# Covering a strand-and-loop face of a Flavobacteriales DUF5666 domain

The surface covered here is a mixed one: the edges and faces of several strands, with loops between them that offer exposed backbone, a few charged side chains and small greasy patches. It belongs to a DUF5666 domain-containing protein from Flavobacteriales, and the binder is a 67-residue minibinder.

Target sequence: MKYLFLLITLCCFGIGQSQESNIYSKFKTGKFSYEGNSGKVEIIRTEKKNIEIFNNGKSKLINEIKWINDSTYILTHKKSINASGCLDKGDWVKSTIIKVDGNSYTIKAISNKCGEGQTVIHKTE

Starting design: QAADVSPDEEFAPFGGQFKLEQVTMTAEQARRYLDFLRRAKAAGLATPENLATERRLEAELRRLEAQ

Modelled complex:
């Protein structure tokens, strides 16, 4: 199979334009952390999921994630594990990145249920 | 259930674990947090920090409901 020829064609069209075109791209997926109300919070983010982990790994908030533009994503709540809060299943948080500083970003977040919040999030992997 | 808060359960003040001073709360949000703290206290799980937070949230809820 000669997929090197096909890969070169796909790479030439997309490489320089879509993946490296903005300062927010590295925050789409990976691992993150922030200082939370009860200590360090870890985030595992994939293309479709955003999972907050806290309370020494015992508590989790499991959300879907959708980026609506380069700097704004919506978390839709799916499930809590050993956690209470103001979100019910299907409630949402819209987070806008308002500042980028290296591997860190500041969000301003609004919710249909939980008012407004702001914090600094650090990419760790 | 008054004693159904487990020792492993924790509250998320905003749709995540943001610190209280980073959140502009709604009255409903404050009520849910107070309910959690009071249930944890009834279950014998209150910490000094939780008791201080309870008093702060009671004052905040009074302000929100007076608006």
């Amino acid at each position: 199979m000669k997929y090197l020829f096909l890969l070169i064609t796909l790479c030439c069209f997309g490489i320089g334009q879509s993946q490296e075109s903005n300062i927010y791209s590295k925050f789409k997926t990976g691992k993150f952390s922030y200082e939370g109300n009860s200590g360090k919070v870890e985030i595992i983010r994939t293309e479709k999921k955003n999972i907050e982990i806290f309370n020494n790994g015992k508590s989790k908030l499991i959300n879907e994630i959708k980026w609506i533009n380069d700097s704004t994503y919506i978390l839709t709540h799916k499930k809590s594990i050993n956690a209470s809060g103001c979100l019910d299943k299907g409630d949402w948080v819209k987070s806008t990145i308002i500042k980028v500083d290296g591997n860190s970003y500041t969000i301003k977040a609004i919710s249909n249920k939980c008012g407004e919040g702001q914090t600094v999030i650090h990419k760790t992997e | 259930q008054a004693a159904d808060v487990s020792p492993d359960e924790e509250f998320a003040p905003f749709g995540g674990q943001f610190k209280l001073e980073q959140v502009t709360m709604t009255a409903e949000q404050a009520r849910r947090y107070l309910d959690f703290l009071r249930r944890a206290k009834a279950a014998g799980l209150a910490t000094p920090e939780n008791l201080a937070t309870e008093r702060r949230l009671e004052a905040e809820l009074r302000r929100l409901e007076a608006q």

Nothing here has been measured in a lab: the structures are computed, and each effect is called from how a structure prediction model scores the interface.

In the starting model, the binder's long N-terminal loop does most of the work. Asp8 forms a salt bridge with target Lys58, and Glu9, Glu10 and Ala12 run along target Asn82 to Ser84. Phe14 lies on a patch from Val93 through Ala109, Ile110 and Ser111 to Cys114, Gly115 and Glu116. Gln17 and Phe18 meet the strand around Tyr34. On the binder's first helix, Gln29 and Arg32 reach Cys86, and Arg32 also pairs with Asp88.

## Phe14 and the helix side facing Cys86

Here F14M and R32Y are examined together, on the starting design. Predicted binding to the target is greatly diminished by them. Phe14, in the loop, covers the Val93 to Glu116 patch; Arg32, on the helix, bonds to the backbone of Cys86 and pairs with Asp88. With Met and Tyr there, the model finds no dependable placement. A likely factor is charge, since Tyr32 cannot replace the salt bridge. The starting design remains the running best.

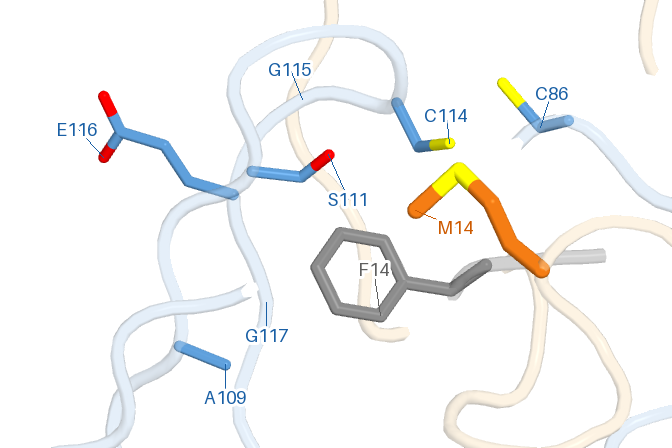
Close-up of F14M, with the old side chain gray, the new one orange and the target's residues blue, among them Cys86, Ala109, Cys114 and Glu116. Here and below, any dashes link polar atoms that lie close in one sampled model; the text goes by what most predictions agree on, which may be fewer bonds.

The F14Y, Q29N variant is set against the running best, and its predicted binding to the target is found to be superior. Tyr14 still covers most of the patch, giving up Val93 but adding hydrogen bonds to the backbone of Ala109, Ile110, Ser111 and Gly115. On the helix, Gln29 only packed against Cys86 and Cys114; Asn29 keeps both and bonds to the backbone of Cys114. Nearby, Ser6 and the backbone of Asp8 pick up Asn82, while Asp8 lets go of Ser59. The added polar contacts may explain the gain, but the two mutations are not separated. Both are carried forward.

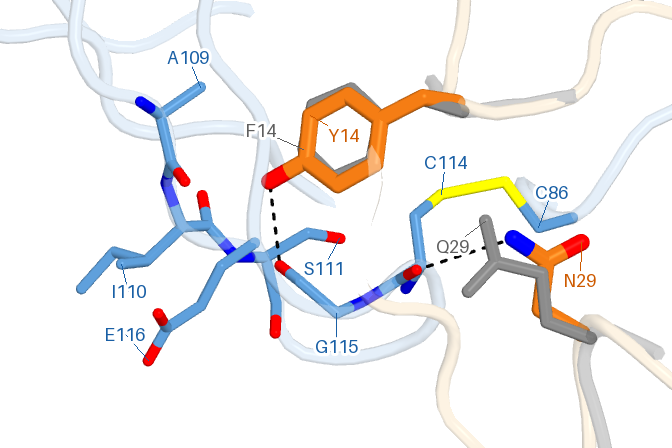
Close-up of F14Y and Q29N beside target residues Cys86, Ala109, Ile110, Ser111, Cys114, Gly115 and Glu116.

## The loop from Asp8 to Lys19, and the helix beside it

The modeled complex suggests that E10Y with Q17I, versus the running best, greatly loosens binding to the target. Glu10 packs on Phe54 and Asn55 while its backbone pairs with Ser84. Gln17 packs on Val41 and Phe54, and its side chain bonds to Ser38. The changed loop no longer docks in a way the model trusts. Ile17 has no polar group to offer Ser38, a plausible part of the loss. Neither mutation is kept.

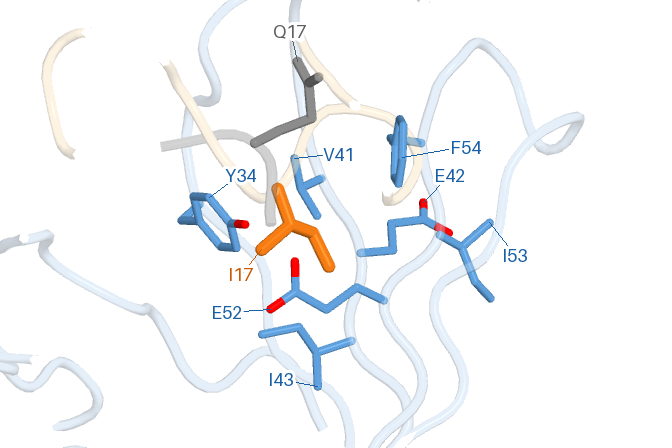
Close-up of Q17I, laid onto the earlier design's pose, near target residues Tyr34, Val41, Glu52 and Phe54.

With D8L, E28D and R32L, this binder is predicted to grip the target far worse. Asp8 sits in the loop against Lys58. Glu28 and Arg32 are on the helix, the first packing on Lys113, the second bonding to the backbone of Gly85 and Cys86 and pairing with Asp88. No reliable pose survives the three changes. Leucine at 8 and 32 removes the charge from both salt bridges, which probably hurts. The running best stands.

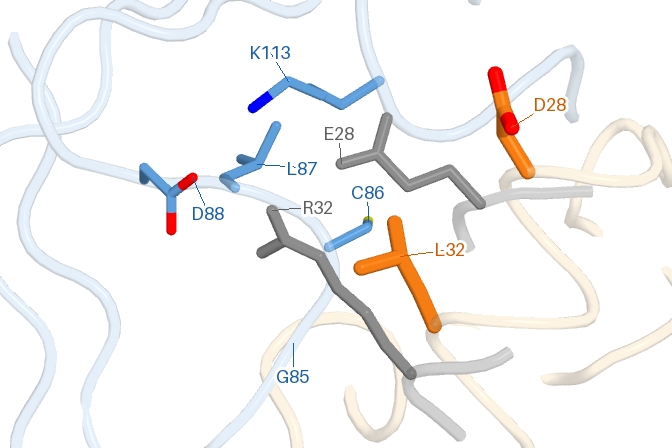
Close-up of R32L and E28D, laid onto the earlier design's pose, near target residues Gly85, Cys86, Asp88 and Lys113.

E10I, K19Y: a much worse binder, by prediction. Glu10 is the loop residue over Phe54 and Asn55; Lys19, further along the loop, packs on Glu35 and Gly36. The model cannot place the new version with any certainty. One inference is that Tyr19 gives up a positive charge that suits the acidic Glu35. The running best keeps Glu10 and Lys19.

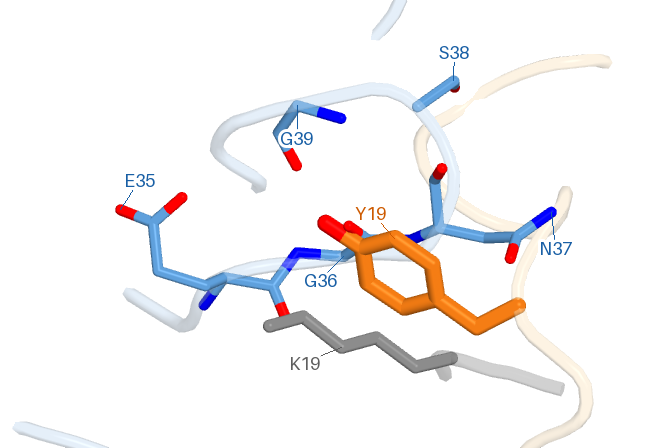
Close-up of K19Y, laid onto the earlier design's pose, near target residues Glu35, Gly36, Asn37 and Ser38.

Scoring of E10D with N29D against the target places it far below the running best in predicted binding. Asp10 keeps the charge of Glu10 but is shorter, so it may cover Phe54 and Asn55 less well. Asn29 had packed on Cys86 and Cys114 and bonded to the latter's backbone; Asp29 is similar in size but charged. The modeled interface becomes uncertain throughout, so the shares of the two cannot be told apart. Both are dropped.

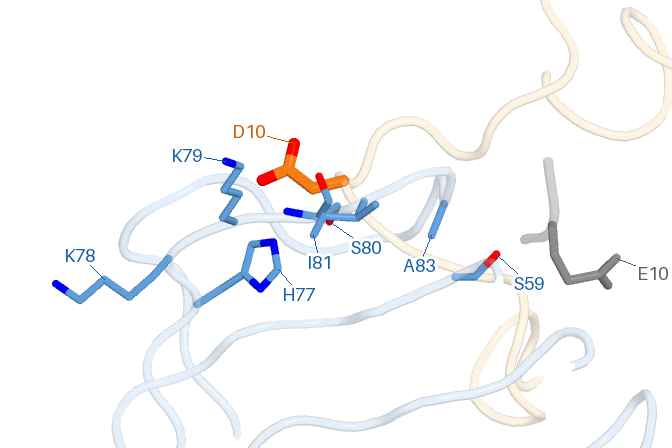
Close-up of E10D, laid onto the earlier design's pose, with target residues Ser59, His77, Lys79 and Ala83 among those drawn.

## Phe18, the short strand and the far end of the helix

Here F18R and Q22I are examined. Predicted binding to the target is greatly diminished by them. Phe18, a loop residue, packs on Tyr34, Gly117 and Thr119. Gln22 pairs with Gln118 through its backbone. Afterwards the model has no settled view of the interface. Arg18 puts a charge where an aromatic ring had been packing, which is a reasonable suspect. The running best does not change.

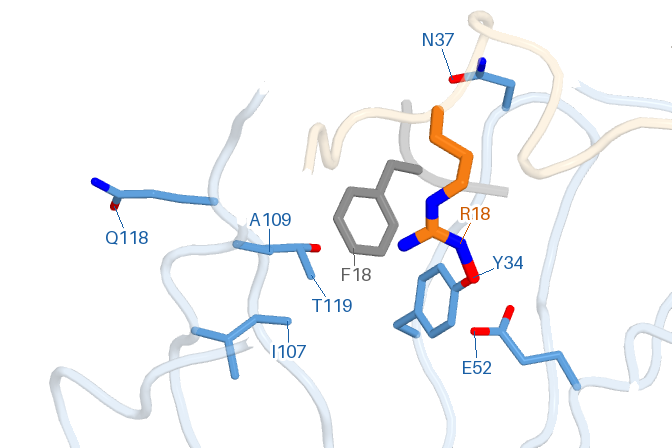
Close-up of F18R near target residues Tyr34, Ile107, Ala109, Gln118 and Thr119.

The E9Y, V23Y, F36Q variant is set against the running best, and its predicted binding to the target is found to be far inferior. Glu9, in the loop, packs on Asn82 and Ala83 and hydrogen-bonds to Ser84, and Phe36, on the helix, also packs on Ser84. Val23, in the short strand, has only marginal contact with Cys114, Glu116 and Gly117. Confidence in the docking is lost. Tyr23 is much bulkier than valine and may crowd that site, though three changes at once leave the cause open. None is retained.

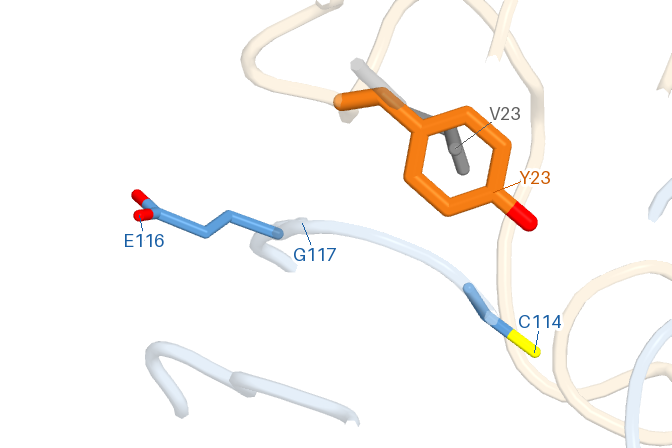
Close-up of V23Y near target residues Cys114, Glu116 and Gly117.

## Positions 10 and 14, and their neighbors in the loop

The modeled complex suggests that E10Q with Y14F, versus the running best, tightens binding to the target. Gln10 still lies on Phe54 and Asn55 and adds a hydrogen bond to Asn55. Phe14 gives up Tyr14's four bonds to target backbone but regains Val93 while holding the rest of the patch. Thr26 now pairs with Cys114 through the backbone, whereas Ser6 loses Asn82. Perhaps the greasy patch suits a ring without a hydroxyl, but the changes arrive together. Gln10 and Phe14 join Asn29 in the running best.

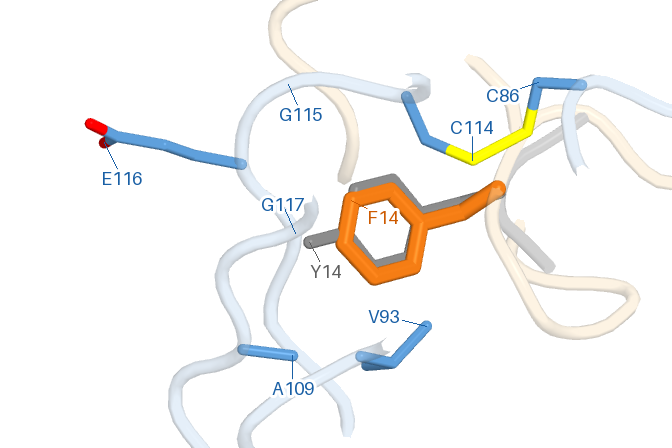
Close-up of Y14F near target residues Cys86, Val93, Ala109, Cys114, Glu116 and Gly117.

With D8E, A12L and F36W, this binder is predicted to grip the target worse. Glu8 keeps the salt bridge with Lys58, but its backbone loses Asn82. Leu12 gains packing on Phe54, Leu61 and Ala83 and still pairs with Ser84 through its backbone. On the helix, Trp36 hardly meets Ser84, and Tyr33 loses its bond to Asn37. The larger Trp may fit less well there. More greasy contact at position 12 does not offset the other losses, and the running best is unchanged.

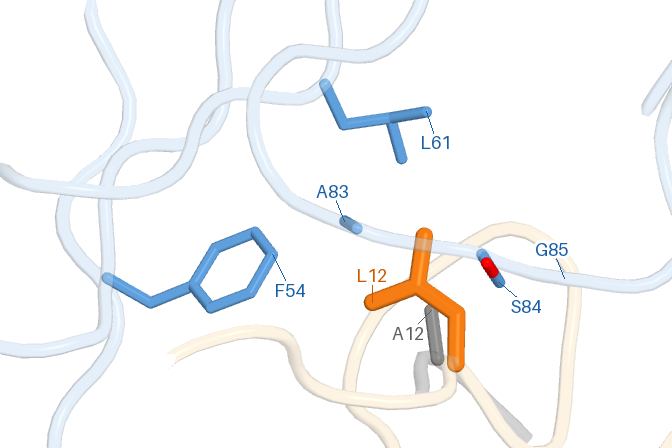
Close-up of A12L near target residues Phe54, Leu61, Ala83, Ser84 and Gly85.

## Phe18 again, with Thr24 and Arg32

F18V, T24R, R32N: a much worse binder, according to the prediction. Phe18 now packs on Tyr34, Gly117, Gln118 and Thr119. Thr24, in the strand, pairs with Glu116 through its backbone, and Arg32 pairs with Asp88. The new combination yields no trustworthy pose. Val18 is smaller and not aromatic, so it likely covers less of that strand, while Asn32 has no charge for Asp88. All three mutations are set aside.

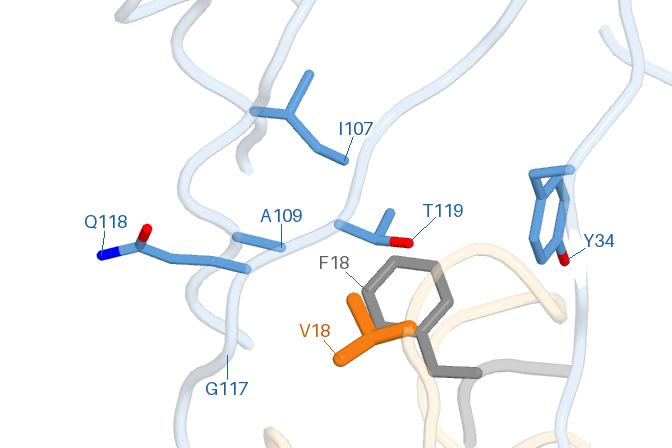
Close-up of F18V near target residues Tyr34, Ile107, Gly117, Gln118 and Thr119.

## The Asp8 to Phe14 stretch

Scoring of D8N with Q10E against the target places it about level with the running best in predicted binding. Asn8 keeps its backbone bonds to Asn55 and Asn82 and swaps the salt bridge with Lys58 for a hydrogen bond. Glu10 trades the bond to Asn55 for one to Ser38, still packing on Phe54 and Asn55. Both replacements stay polar and close in size, which may be why little changes. The running best keeps Asp8 and Gln10.

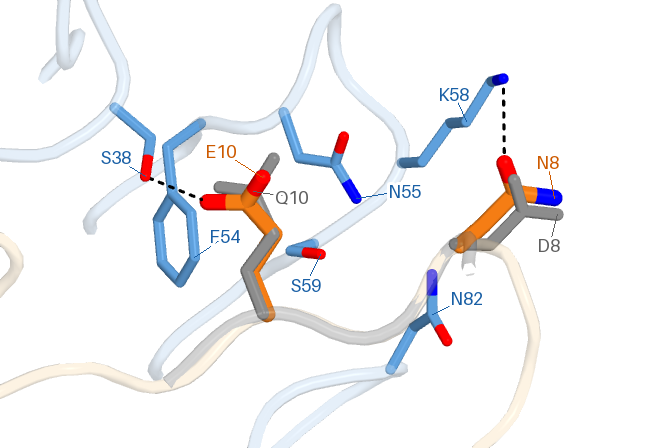
Close-up of Q10E and D8N near target residues Ser38, Phe54, Asn55, Lys58 and Asn82.

Here D8T and F14L are examined. Predicted binding to the target is greatly diminished by them. Thr8 leaves Lys58, Asn55 and Asn82, and only its backbone finds a partner, Asn37. Leu14 holds Cys114, Glu116 and Gly117 but drops Val93, Ala109, Ile110, Ser111 and Gly115. Glu9 loses all its contacts too. Leucine lacks the breadth of an aromatic ring, which fits the shrunken coverage. Neither change is adopted.

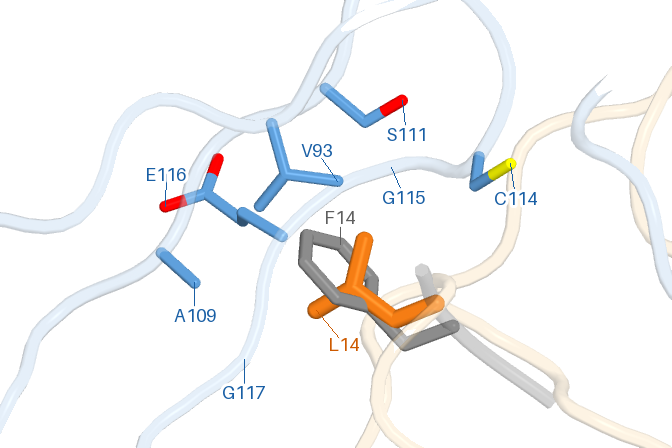
Close-up of F14L near target residues Val93, Ala109, Ser111, Cys114 and Glu116.

The D8P, A12K, K19Y variant is set against the running best, and its predicted binding to the target is found to be far inferior. Asp8 anchors to Lys58, Ala12 pairs with Ser84 through its backbone, and Lys19 packs on Glu35 and Gly36. The model is left unsure how the binder sits. Pro8 cannot form the salt bridge, one probable cost among several. The running best carries on as before.

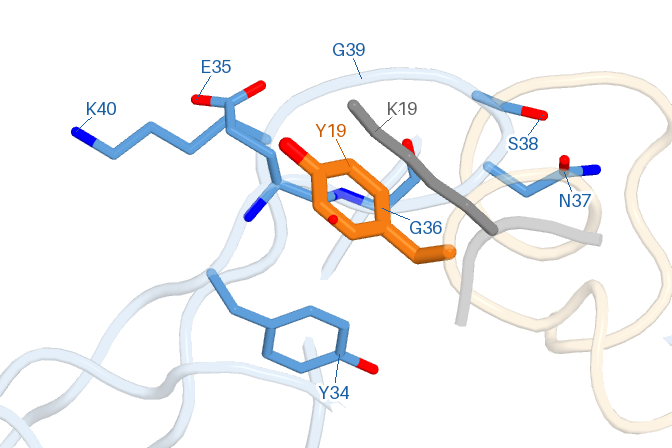
Close-up of K19Y, laid onto the earlier design's pose, near target residues Tyr34, Glu35, Gly36, Asn37 and Lys40.

## The loop turn at Gly16 and the contacts on either side

The modeled complex suggests that E9Y, G16N and F18I, versus the running best, greatly loosen binding to the target. Glu9 contacts Asn82, Ala83 and Ser84; Gly16 only grazes Tyr34, Glu52 and Leu61; Phe18 packs around Tyr34 and Thr119. The predicted arrangement falls apart. Ile18 is greasy but has no aromatic ring, a possible weakness at this spot. All three mutations are discarded.

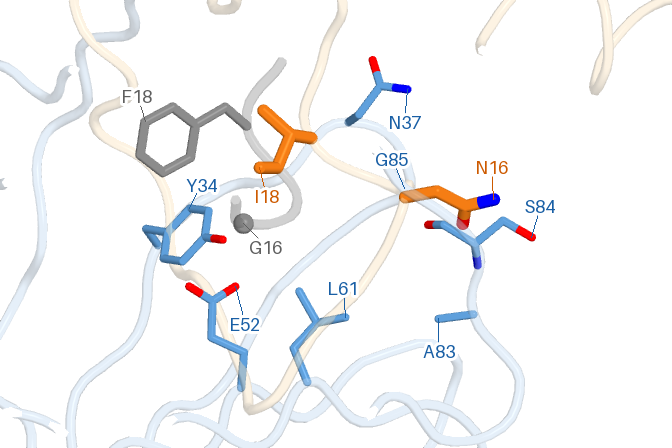
Close-up of F18I and G16N, laid onto the earlier design's pose, near target residues Tyr34, Asn37, Glu52 and Leu61.

With Q17S and N29A, this binder is predicted to grip the target worse. Ser17 keeps its backbone bonds to Tyr34 and Asn37 but loses Glu52, the side-chain bonds to the backbone of Asn37 and Ser38, and the packing on Val41 and Phe54. Ala29 keeps Cys114 but not Cys86, nor the hydrogen bond. Both new side chains are shorter, which fits the lost reach. The running best retains Gln17 and Asn29.

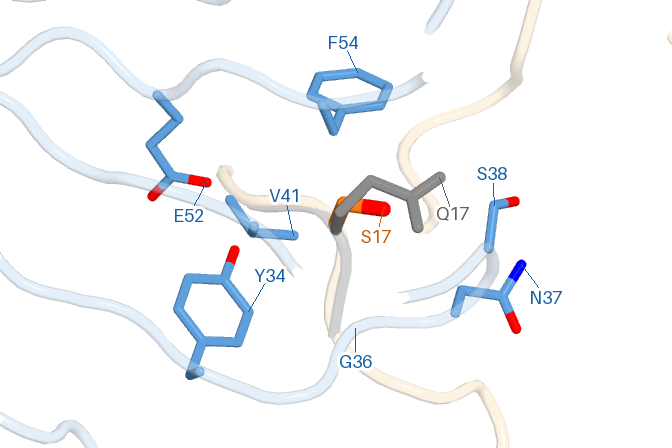
Close-up of Q17S near target residues Tyr34, Asn37, Ser38, Val41, Glu52 and Phe54.

## Position 10 and the strand

Q10E, V23M: no real change in predicted binding. Glu10 bonds to Ser38 instead of Asn55 and keeps its packing on Phe54 and Asn55. Met23 touches Cys114, Glu116 and Gly117 as lightly as valine did. Gln17 loses two bonds, while Asp8, Ala12 and Phe18 each gain some packing, so small gains and losses may cancel. Neither mutation is carried forward.

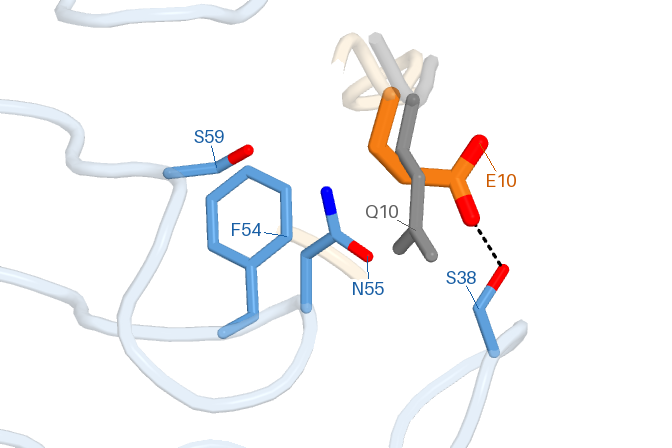
Close-up of Q10E near target residues Ser38, Phe54, Asn55 and Ser59.

Scoring of F14D with T24I against the target places it far below the running best in predicted binding. Phe14 is the loop's broad contact with the Val93 to Gly117 patch, and Thr24 pairs with Glu116 through its backbone. No convincing pose remains. Asp14 is small and charged where a ring had packed, and it would sit near the acidic Glu116, so it is the likelier problem, though Ile24 is not ruled out. The running best holds.

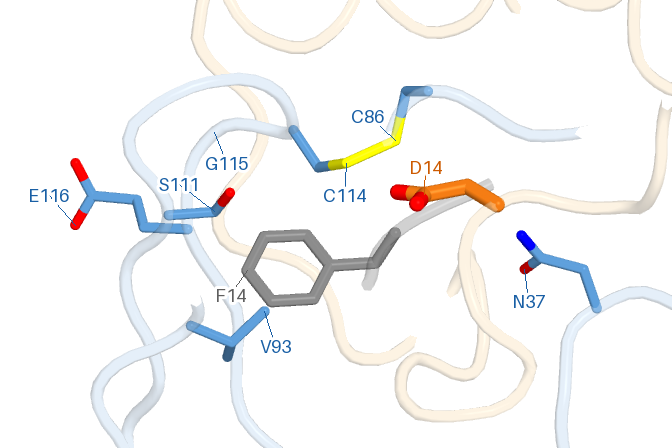
Close-up of F14D near target residues Val93, Ser111, Cys114, Gly115 and Glu116.

## Position 10 and the helix away from the target

Here Q10E, A30V and A40K are examined. Predicted binding to the target is enhanced by them. Glu10 keeps Phe54, Asn55 and the backbone pairing with Ser84 but loses the side-chain bond to Asn55. Positions 30 and 40, on the helix, have no steady contact with the target before or after. Elsewhere Ser6 regains Asn82, Asp8 packs on Lys58 and Ala12 on Leu61, while the backbone of Gln17 loses Glu52. These shifts do not clearly explain the gain. All three mutations enter the running best.

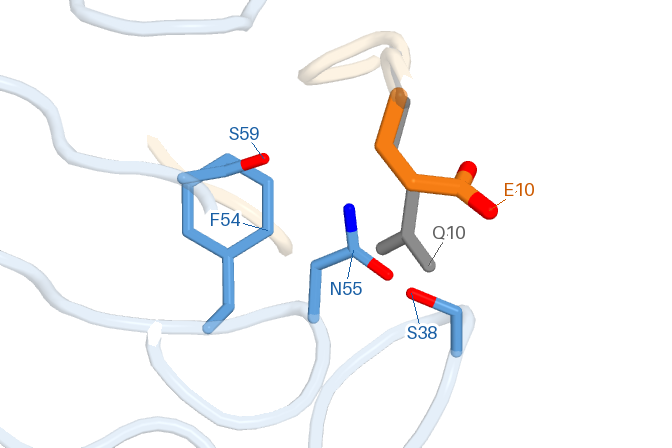
Close-up of Q10E near target residues Ser38, Phe54, Asn55 and Ser59.

## The whole complex

This last design is the overall best, predicted to bind far better than the starting one. Positions 10 and 14 are back to their original Glu and Phe, so the net differences are Q29N, A30V and A40K.

Final design: QAADVSPDEEFAPFGGQFKLEQVTMTAENVRRYLDFLRRKKAAGLATPENLATERRLEAELRRLEAQ

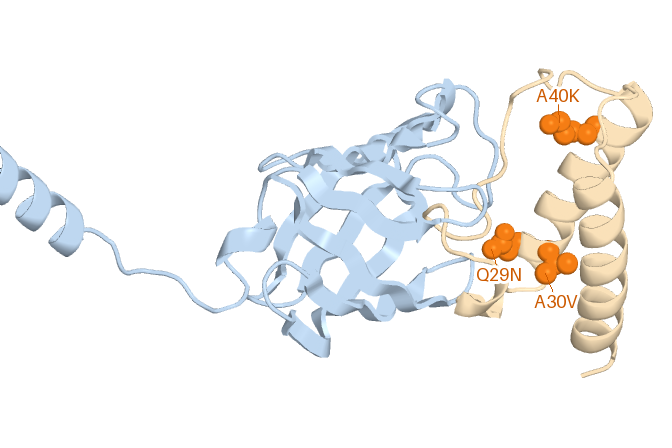
The whole final complex, with the target pale blue, the binder pale orange and the side chains that differ from the start shown as orange spheres.

## What this target wants from a binder

Every design here changes at least two residues, so these lessons are what the predictions favor, not proven single effects.

The patch from Val93 to Glu116 wants an aromatic side chain at position 14. Phe and Tyr both appear in improved designs, while Met, Leu and Asp appear only in much weaker ones. Position 18, against Tyr34 and Thr119, likewise favors Phe over Arg, Val or Ile.

Lys58 favors a compact polar partner at position 8: Asp, with Asn about as good in its one pairing. Glu, Leu, Thr and Pro all come in losing combinations. Over Phe54 and Asn55, position 10 accepts Glu or Gln, but designs with Asp, Tyr or Ile fare badly. Gln17 is worth keeping for its reach to Asn37 and Ser38.

On the helix, Arg32 suits Asp88 and the backbone near Cys86, and Tyr, Leu and Asn all accompany large losses. Asn29 favors the Cys114 backbone; Asp and Ala there come with weaker predictions. Glu9, Lys19 and Phe36 are also best left alone, though the evidence is shared with other mutations.

Avoid trading the charged contacts for greasy or uncharged bulk, or the aromatic ones for small or charged groups. Positions 30 and 40 show that helix residues away from the target deserve attention too, even though the contacts do not say why.